A binder for this site on the ribosomal silencing factor RsfS, from Bacteroidota, has to cover a patch of aromatic and aliphatic side chains bordered by acidic ones. Burying the greasy surface is favorable, but burying a carboxylate without a partner is costly. All structures and outcomes here are computed, and none has been measured.

Target sequence: MTGNKSEVILTDKLVKAVIEGIQEKKGKNITILDLRCIENSIAEYFVICEGDSNIHVDAVAESVEEVVRKNAGEKPLHVEGRENAEWILLDYLDVVVHVFQSATRHYYNLEDLWADADRADIENLF

Starting design, a 64-residue minibinder: SSKYMYVEEVDGYYVTHLYDEEKGEDIIIVIFNKKGEIVDKSDNSPLVVLAVKFFEAYMKKLNQ

Computed backbone of the complex, before any changes:
Amino acid sequence: MTGNKSEVILTDKLVKAVIEGIQEKKGKNITILDLRCIENSIAEYFVICEGDSNIHVDAVAESVEEVVRKNAGEKPLHVEGRENAEWILLDYLDVVVHVFQSATRHYYNLEDLWADADRADIENLF
Amino acid sequence: SSKYMYVEEVDGYYVTHLYDEEKGEDIIIVIFNKKGEIVDKSDNSPLVVLAVKFFEAYMKKLNQ
């Protein structure tokens, strides 16, 4: 894995806006999976993060929607999981955003399911 | 990984699985008809969206 792939991931306009939206509401433990190396991949990127409660998860997801709309001009094609906010999925087609409560993230472990992806972890700002 | 997704074709339906090999059980099953419409699902979580995307990728490969 090269640092060049991680730098390209972080300069993608949509991915950058997603990360900014997460950080604005102190979403934590941000992981980016670059799925482009996987043949017949279902997306180009997953952006995975977590919040401390269902209220925090919902606030992070709302912030992502606001920042992505403002800075990248995109709206999600699908939004799932908002009512319970244990796991909110925002589908931007090429980028799929996952905002989890921590226990739910550990259970599904999407990072393991797509372990062949190139992975970048973003340090928490706090 | 002990978890993986796959599609099987059964009696004119497409059955998409997320399977846990260690536990020997499905985490989610989503069943699609030939038109690509969901006709049954074992869960109502965001995993359904991932199963749909996986099924769509499967269908693209078949239609090449």

At the start, Pro46, Leu47, Val49 and Leu50 of the binder's helix gather around target Trp87 and Leu89, while binder Lys53 pairs with target Asp91. The binder's N-terminus and strands meet target Asp112, Leu113 and Trp114.

## Round 1: S1R and Y4K

What happens when S1R and Y4K add positive charge to the binder's N-terminus and first strand?

Prediction: The design comes out level with the start, which stays in place. Binder Ser1 hydrogen-bonds to target Asp112, whereas arginine bonds to the backbone of target Leu113. Binder position 4 only grazes that leucine with either side chain, so it probably matters little.

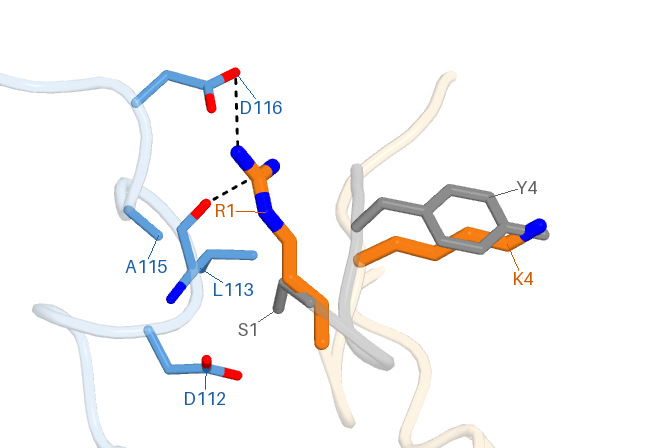
S1R and Y4K near target Asp112, Leu113, Ala115 and Asp116, with old side chains gray, new ones orange and target residues blue. These views use one predicted model apiece and draw its polar contacts as dashes; the discussion ignores those that don't recur across predictions.

## Round 2: P46F and K61R

How does the binder fare with P46F and K61R, toward opposite ends of its helix?

Prediction: It comes out far behind. Binder Pro46 rests against target Glu80, Trp87 and Leu89, and phenylalanine trades the leucine for target Gly81. Binder Arg61 gains a hydrogen bond to target Asn40. A large ring may fit poorly where compact proline sits, though the two changes are not separated.

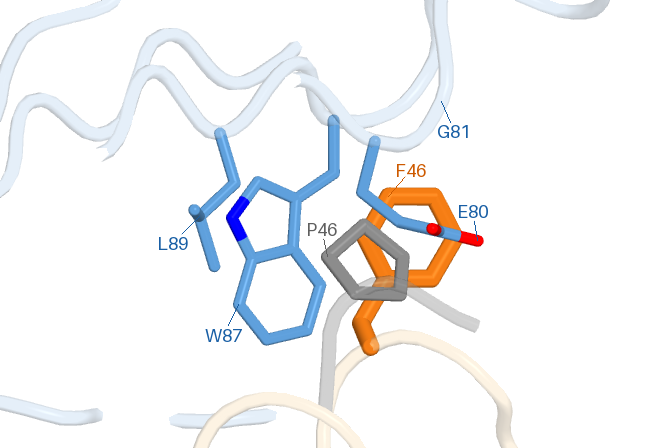
P46F beside target Glu80, Gly81, Trp87 and Leu89.

## Round 3: L18I and L50V

What follows from L18I in the second strand and L50V in the helix?

Prediction: This pair comes out ahead and is carried forward. Binder position 18 keeps its contact with target Leu113. Binder Leu50 touches target Trp87, Leu89, His98 and Trp114, but valine retains only Trp114. Elsewhere, binder Ser2 gains hydrogen bonds to target Asp112, and binder Ile27 meets target Tyr108. The smaller side chain may let the rest of the binder settle more comfortably.

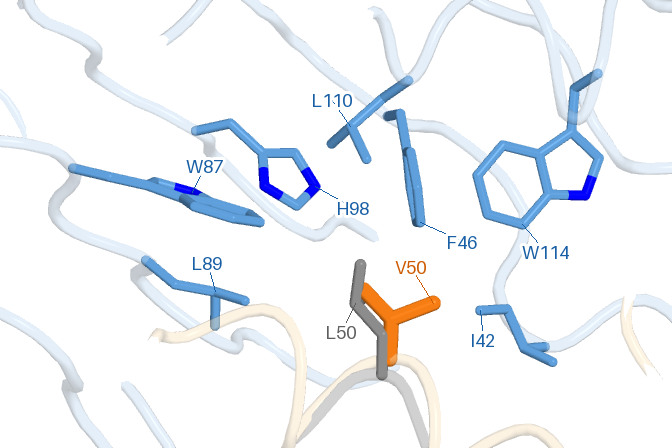
L50V among target Trp87, Leu89, His98, Trp114 and their neighbors.

## Round 4: A57K and K61V

Does it matter if A57K and K61V move a lysine one turn along the helix?

Prediction: The result falls behind the best design so far. Binder Lys57 reaches target Asn40, which alanine only brushes, and bonds to the backbone of target Ser41. Valine, however, loses the salt bridge from binder Lys61 to target Glu39 and finds no lasting contact, a plausible source of the cost.

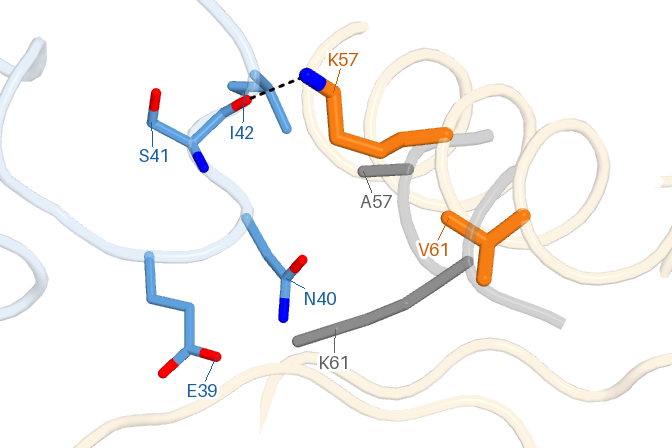
A57K and K61V near target Glu39, Asn40, Ser41 and Ile42.

## Round 5: S1R and K3Y

How does S1R do alongside K3Y in the first strand?

Prediction: Together they come out far behind. Binder Lys3 forms a salt bridge with target Asp112 and lies against target Leu113, and tyrosine keeps only the leucine contact. Binder positions 1 and 2 also lose their hydrogen bonds to that aspartate. Since S1R is tolerated in round 1, K3Y is the likelier cause.

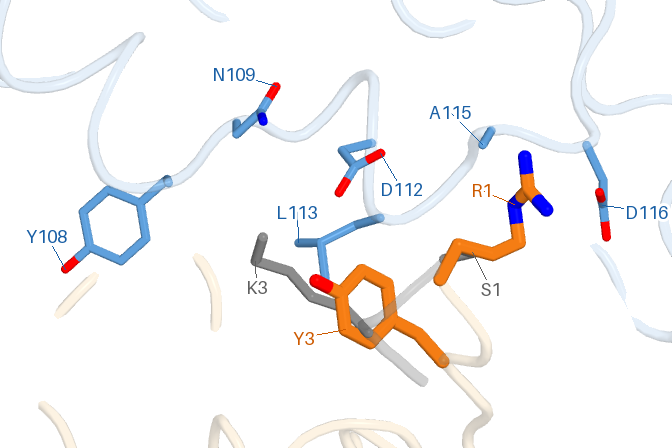
K3Y and S1R with target Tyr108, Asn109, Asp112 and Leu113.

## Round 6: V50L and K53R

What do two larger helix side chains, from V50L and K53R, bring?

Prediction: The design comes out behind. Binder Leu50 extends beyond target Trp114 to Trp87, Leu89, His98 and others. Binder Arg53 preserves the salt bridge to target Asp91 and adds bonds to the backbone of target Ile42 and Leu93. These added contacts do not explain the setback.

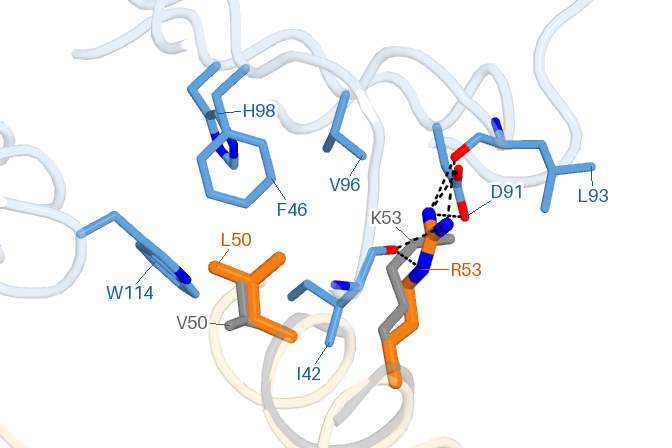
V50L and K53R near target Ile42, Asp91, Leu93, His98 and Trp114.

## Round 7: D43V and P46V

What is the effect of D43V in the loop before the helix, with P46V in the helix itself?

Prediction: This version lands far behind, and the binder shifts on the target. Binder Val43 cannot make aspartate's hydrogen bond to target Tyr108. Binder Val46 leaves proline's place against target Glu80, Trp87 and Leu89 and meets the target's own Phe46. Either change could have dislodged the helix.

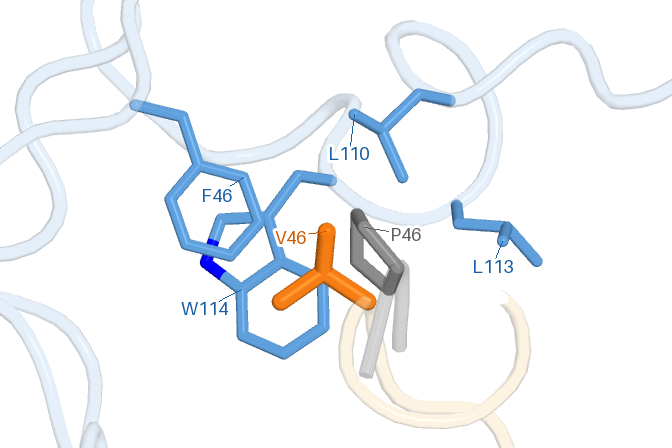
P46V, with the old binder overlaid on the new pose, near target Phe46, Leu110, Leu113 and Trp114.

## Round 8: V49S and F54E

How does a more polar helix, with V49S and F54E, compare?

Prediction: It comes out far behind. Binder Val49 sits against target Glu80 and Leu89, and binder Phe54 covers target Ile42, but their replacements hardly reach these partners. Lost hydrophobic burial is a likely reason, and glutamate may also be unwelcome near an acidic surface.

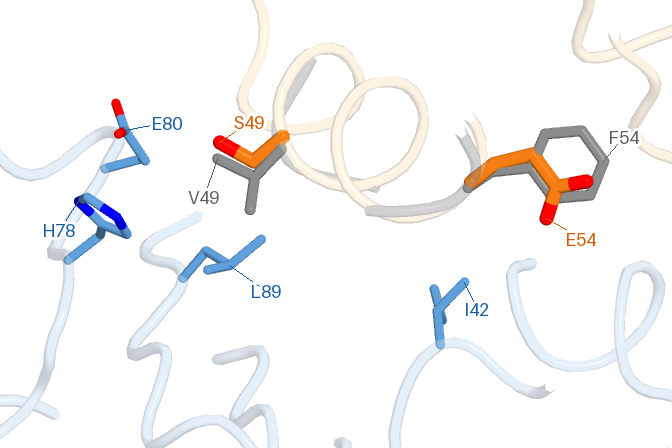
V49S and F54E beside target Ile42, His78, Glu80 and Leu89.

## Round 9: K3F and L47A

Where do K3F in the first strand and L47A in the helix leave the design?

Prediction: They leave it far behind. Binder Phe3 lies against target Tyr107, Tyr108, Asn109 and Leu113 but has no charge to pair with target Asp112. Binder Ala47 still touches target Trp87 while losing target Tyr108. Both losses may contribute.

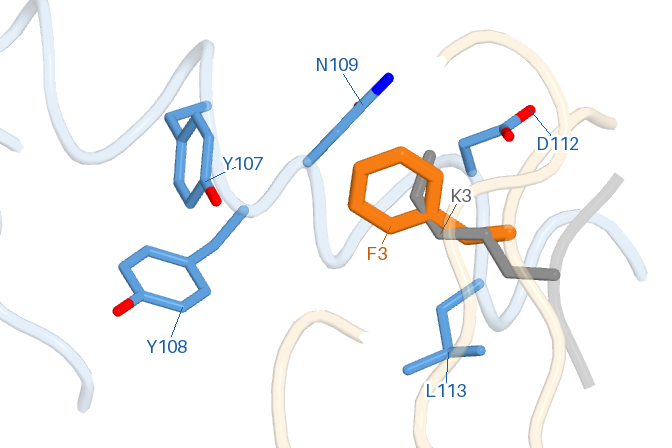
K3F with target Tyr107, Tyr108, Asn109, Asp112 and Leu113.

## Round 10: S1N and L47F

What about S1N at the N-terminus with L47F in the helix?

Prediction: The pair comes out behind. Binder Asn1 loses serine's hydrogen bond to the backbone of target Asp112. Binder Phe47 keeps target Trp87 and Tyr108 and adds Leu110 and Leu113. The wider coverage may fail to repay the lost bond, or the rigid ring may itself fit awkwardly.

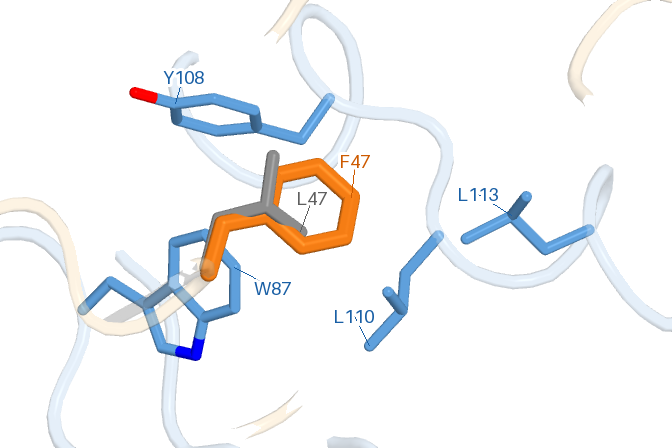
L47F among target Trp87, Tyr108, Leu110 and Leu113.

## Round 11: K3M and D43W

What if K3M and D43W replace charges in the first strand and a loop with hydrophobic groups?

Prediction: The design ends up far behind. Binder Met3 touches target Leu113 and makes a backbone hydrogen bond to target Asp112, but the salt bridge is gone. Binder Trp43 leans on target Tyr108, to which aspartate hydrogen-bonds. Packing seems a poor substitute for at least one of these polar interactions.

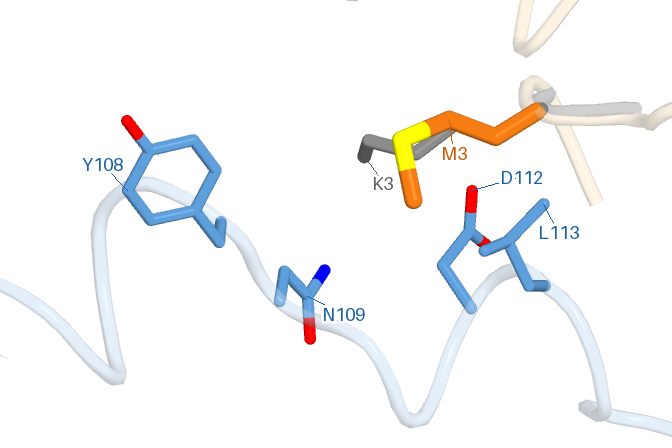
K3M near target Tyr108, Asn109, Asp112 and Leu113.

## Round 12: K3Y and P46I

How does K3Y fare when paired with P46I in the helix?

Prediction: This combination comes out far behind. Binder Tyr3 bonds to the backbone of target Tyr108 but gives up target Asp112. Binder Ile46 retains proline's partners, yet binder Ile18, Ile27 and Val50 lose target Leu113, Tyr108 and Trp114, respectively. The local fit appears to come at the expense of packing elsewhere.

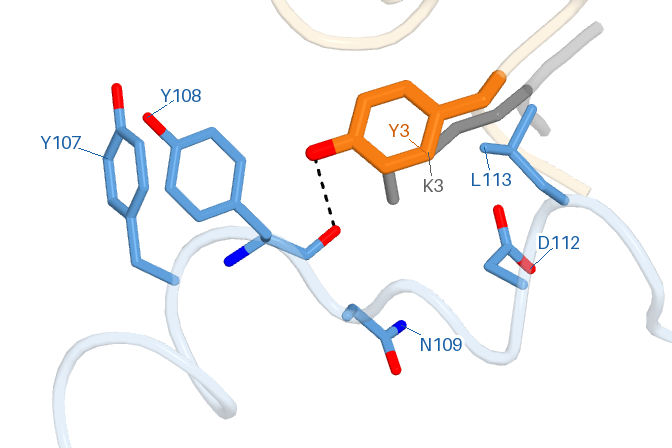
K3Y beside target Tyr107, Tyr108, Asn109, Asp112 and Leu113.

## Round 13: M5F and P46M

What comes of M5F in the first strand and P46M in the helix?

Prediction: The design falls far behind. Beforehand, binder Met5 touches target Trp114, and binder Pro46 meets target Glu80, Trp87 and Leu89. The altered binder cannot be placed reliably, so there are no trustworthy new contacts to explain the result.

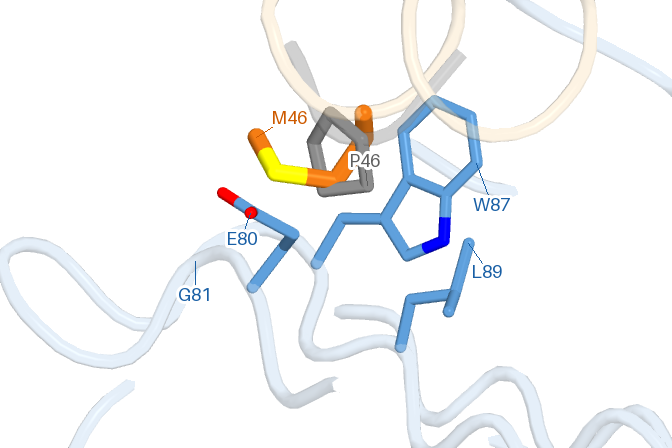
P46M with target Glu80, Gly81, Trp87 and Leu89.

## Round 14: I18A and I27L

How do I18A and I27L, in the second and third strands, affect the design?

Prediction: It comes out ahead and becomes the best design so far. Binder Ala18 lets go of target Leu113, and binder position 27 moves from target Tyr108 to Tyr107. Binder Lys3 now lies along target Tyr108 and Asn109, while binder Ser1 gains a hydrogen bond to target Asp112. Together the changes may give the N-terminal segment room to sit closer.

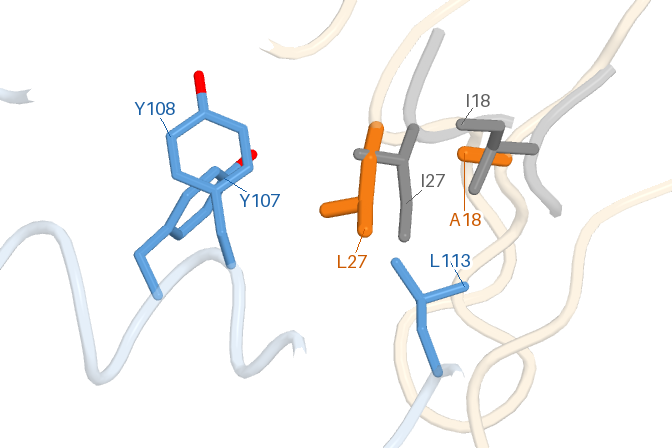
I27L and I18A near target Tyr107, Tyr108 and Leu113.

## Round 15: Y4E and L47M

What do Y4E in the first strand and L47M in the helix do?

Prediction: They come out about even with the best design so far and are not kept. Binder position 4 still only skims target Leu113. Binder Met47 holds leucine's contacts with target Trp87 and Tyr108 and adds Leu110, suggesting that a flexible hydrophobic chain can fill the same role.

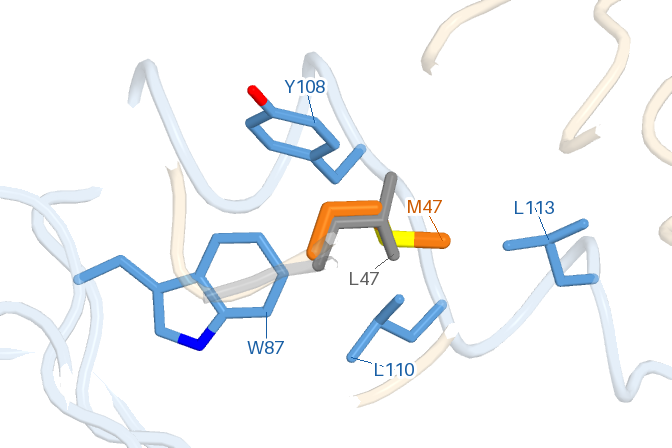
L47M beside target Trp87, Tyr108, Leu110 and Leu113.

## Round 16: E25T and L27K

How does the binder respond to E25T and L27K, both in its third strand?

Prediction: It comes out far behind. Binder Leu27 rests on target Tyr107 and binder Glu25 grazes it, whereas neither replacement stays in touch with the target. Binder Met5 also loses target Trp114. Exchanging a hydrophobic contact for a charge at position 27 is a plausible cause.

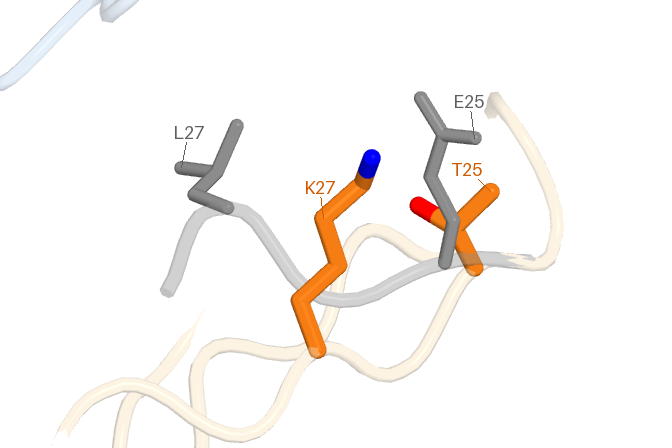
L27K and E25T, with the old binder overlaid on the new pose and no target residue near enough to draw.

## Round 17: L47M and A57K

What happens when L47M and A57K share the helix?

Prediction: The outcome is roughly a tie, and neither change is kept. Binder Met47 again adds target Leu110. Binder Lys57 extends alanine's contact with target Asn40 to Ser41 and Ile42, while binder Lys61 loses that asparagine. Tolerance of A57K here points toward K61V as the trouble in round 4.

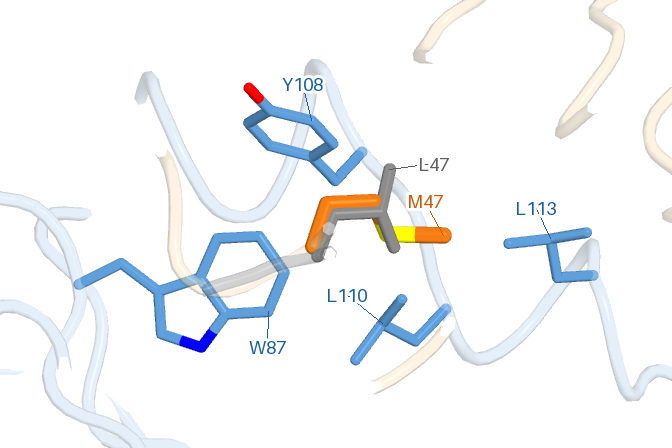
L47M among target Trp87, Tyr108, Leu110 and Leu113.

## Round 18: V50L and F54L

How does the helix do with the leucines of V50L and F54L?

Prediction: The design comes out behind. Binder Leu50 regains target Trp87, Leu89 and His98, and binder Leu54 still touches target Ile42. However, binder Lys3 and Leu47 lose target Tyr108, and binder Leu27 loses target Tyr107. Extra bulk at position 50 may hinder seating, which would fit rounds 3 and 6, although that change never appears alone.

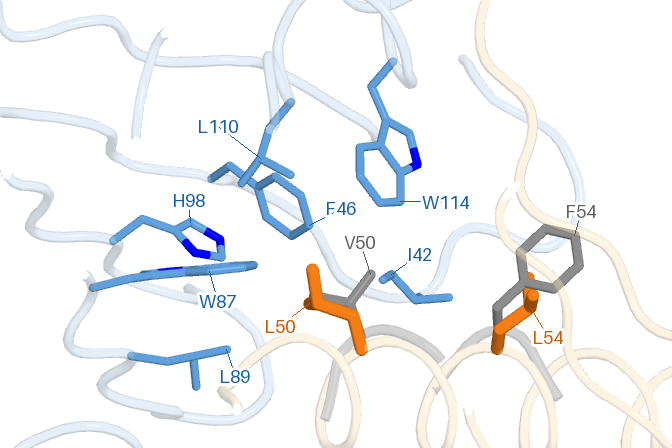
V50L and F54L near target Ile42, Trp87, Leu89, His98 and Trp114.

## Round 19: M5F and L27V

What results from M5F in the first strand and L27V in the third?

Prediction: These changes put the design behind. Binder Phe5 keeps methionine's partners, target Leu113 and Trp114. Binder Val27 switches from target Tyr107 to Tyr108, and binder Lys3 loses its packing against target Tyr108 and Asn109. This partly reverses the rearrangement of round 14, which may account for the decline.

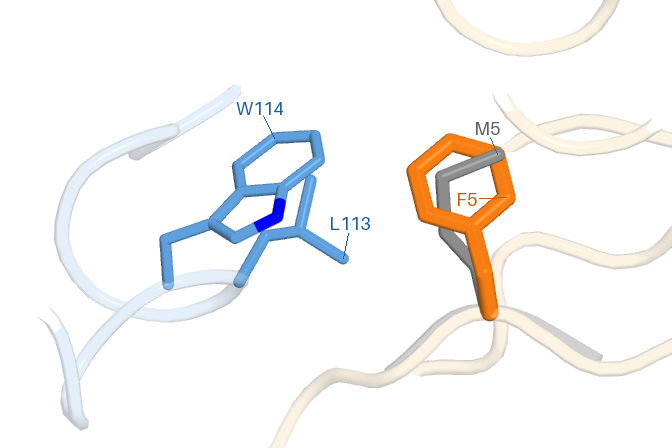
M5F beside target Leu113 and Trp114.

## What this target wants

The best design overall comes from round 14. It differs from the start by L18A, I27L and L50V, and it comes out far ahead of the start in the prediction, with a confidently modelled interface.

Final sequence: SSKYMYVEEVDGYYVTHAYDEEKGEDLIIVIFNKKGEIVDKSDNSPLVVVAVKFFEAYMKKLNQ

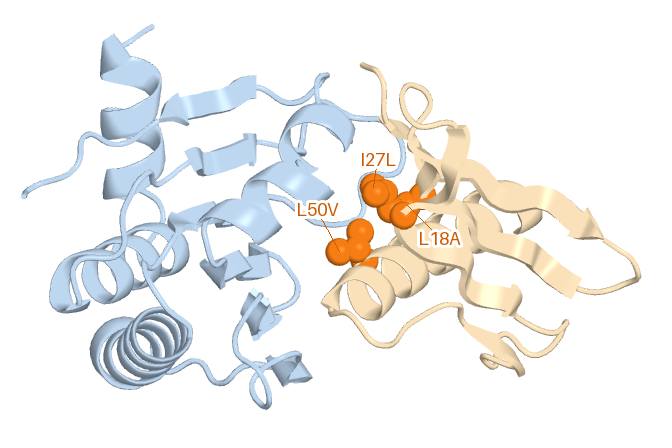
The whole final complex, with the target pale blue, the binder pale orange and side chains that differ from the start as orange spheres.

The predictions favor a binder helix with compact hydrophobic side chains: Pro46 and Val49 against target Glu80 and Leu89, leucine or methionine at 47 against target Trp87 and Tyr108, and Val50 against target Trp114. Farther along, they favor binder Phe54 on target Ile42, binder Lys53 paired with target Asp91, and binder Lys61 near target Glu39 and Asn40.

Beside the helix, they favor binder Ser1, Ser2 and Lys3 as polar partners for target Asp112, binder Met5 on target Leu113 and Trp114, and binder Leu27 on target Tyr107 combined with a small residue at binder position 18.

They argue against replacing binder Lys3, Asp43 or Pro46, making the hydrophobic contacts polar, or adding bulk merely to touch more of the target. Because the changes come in pairs, each of these preferences for a single position remains an inference.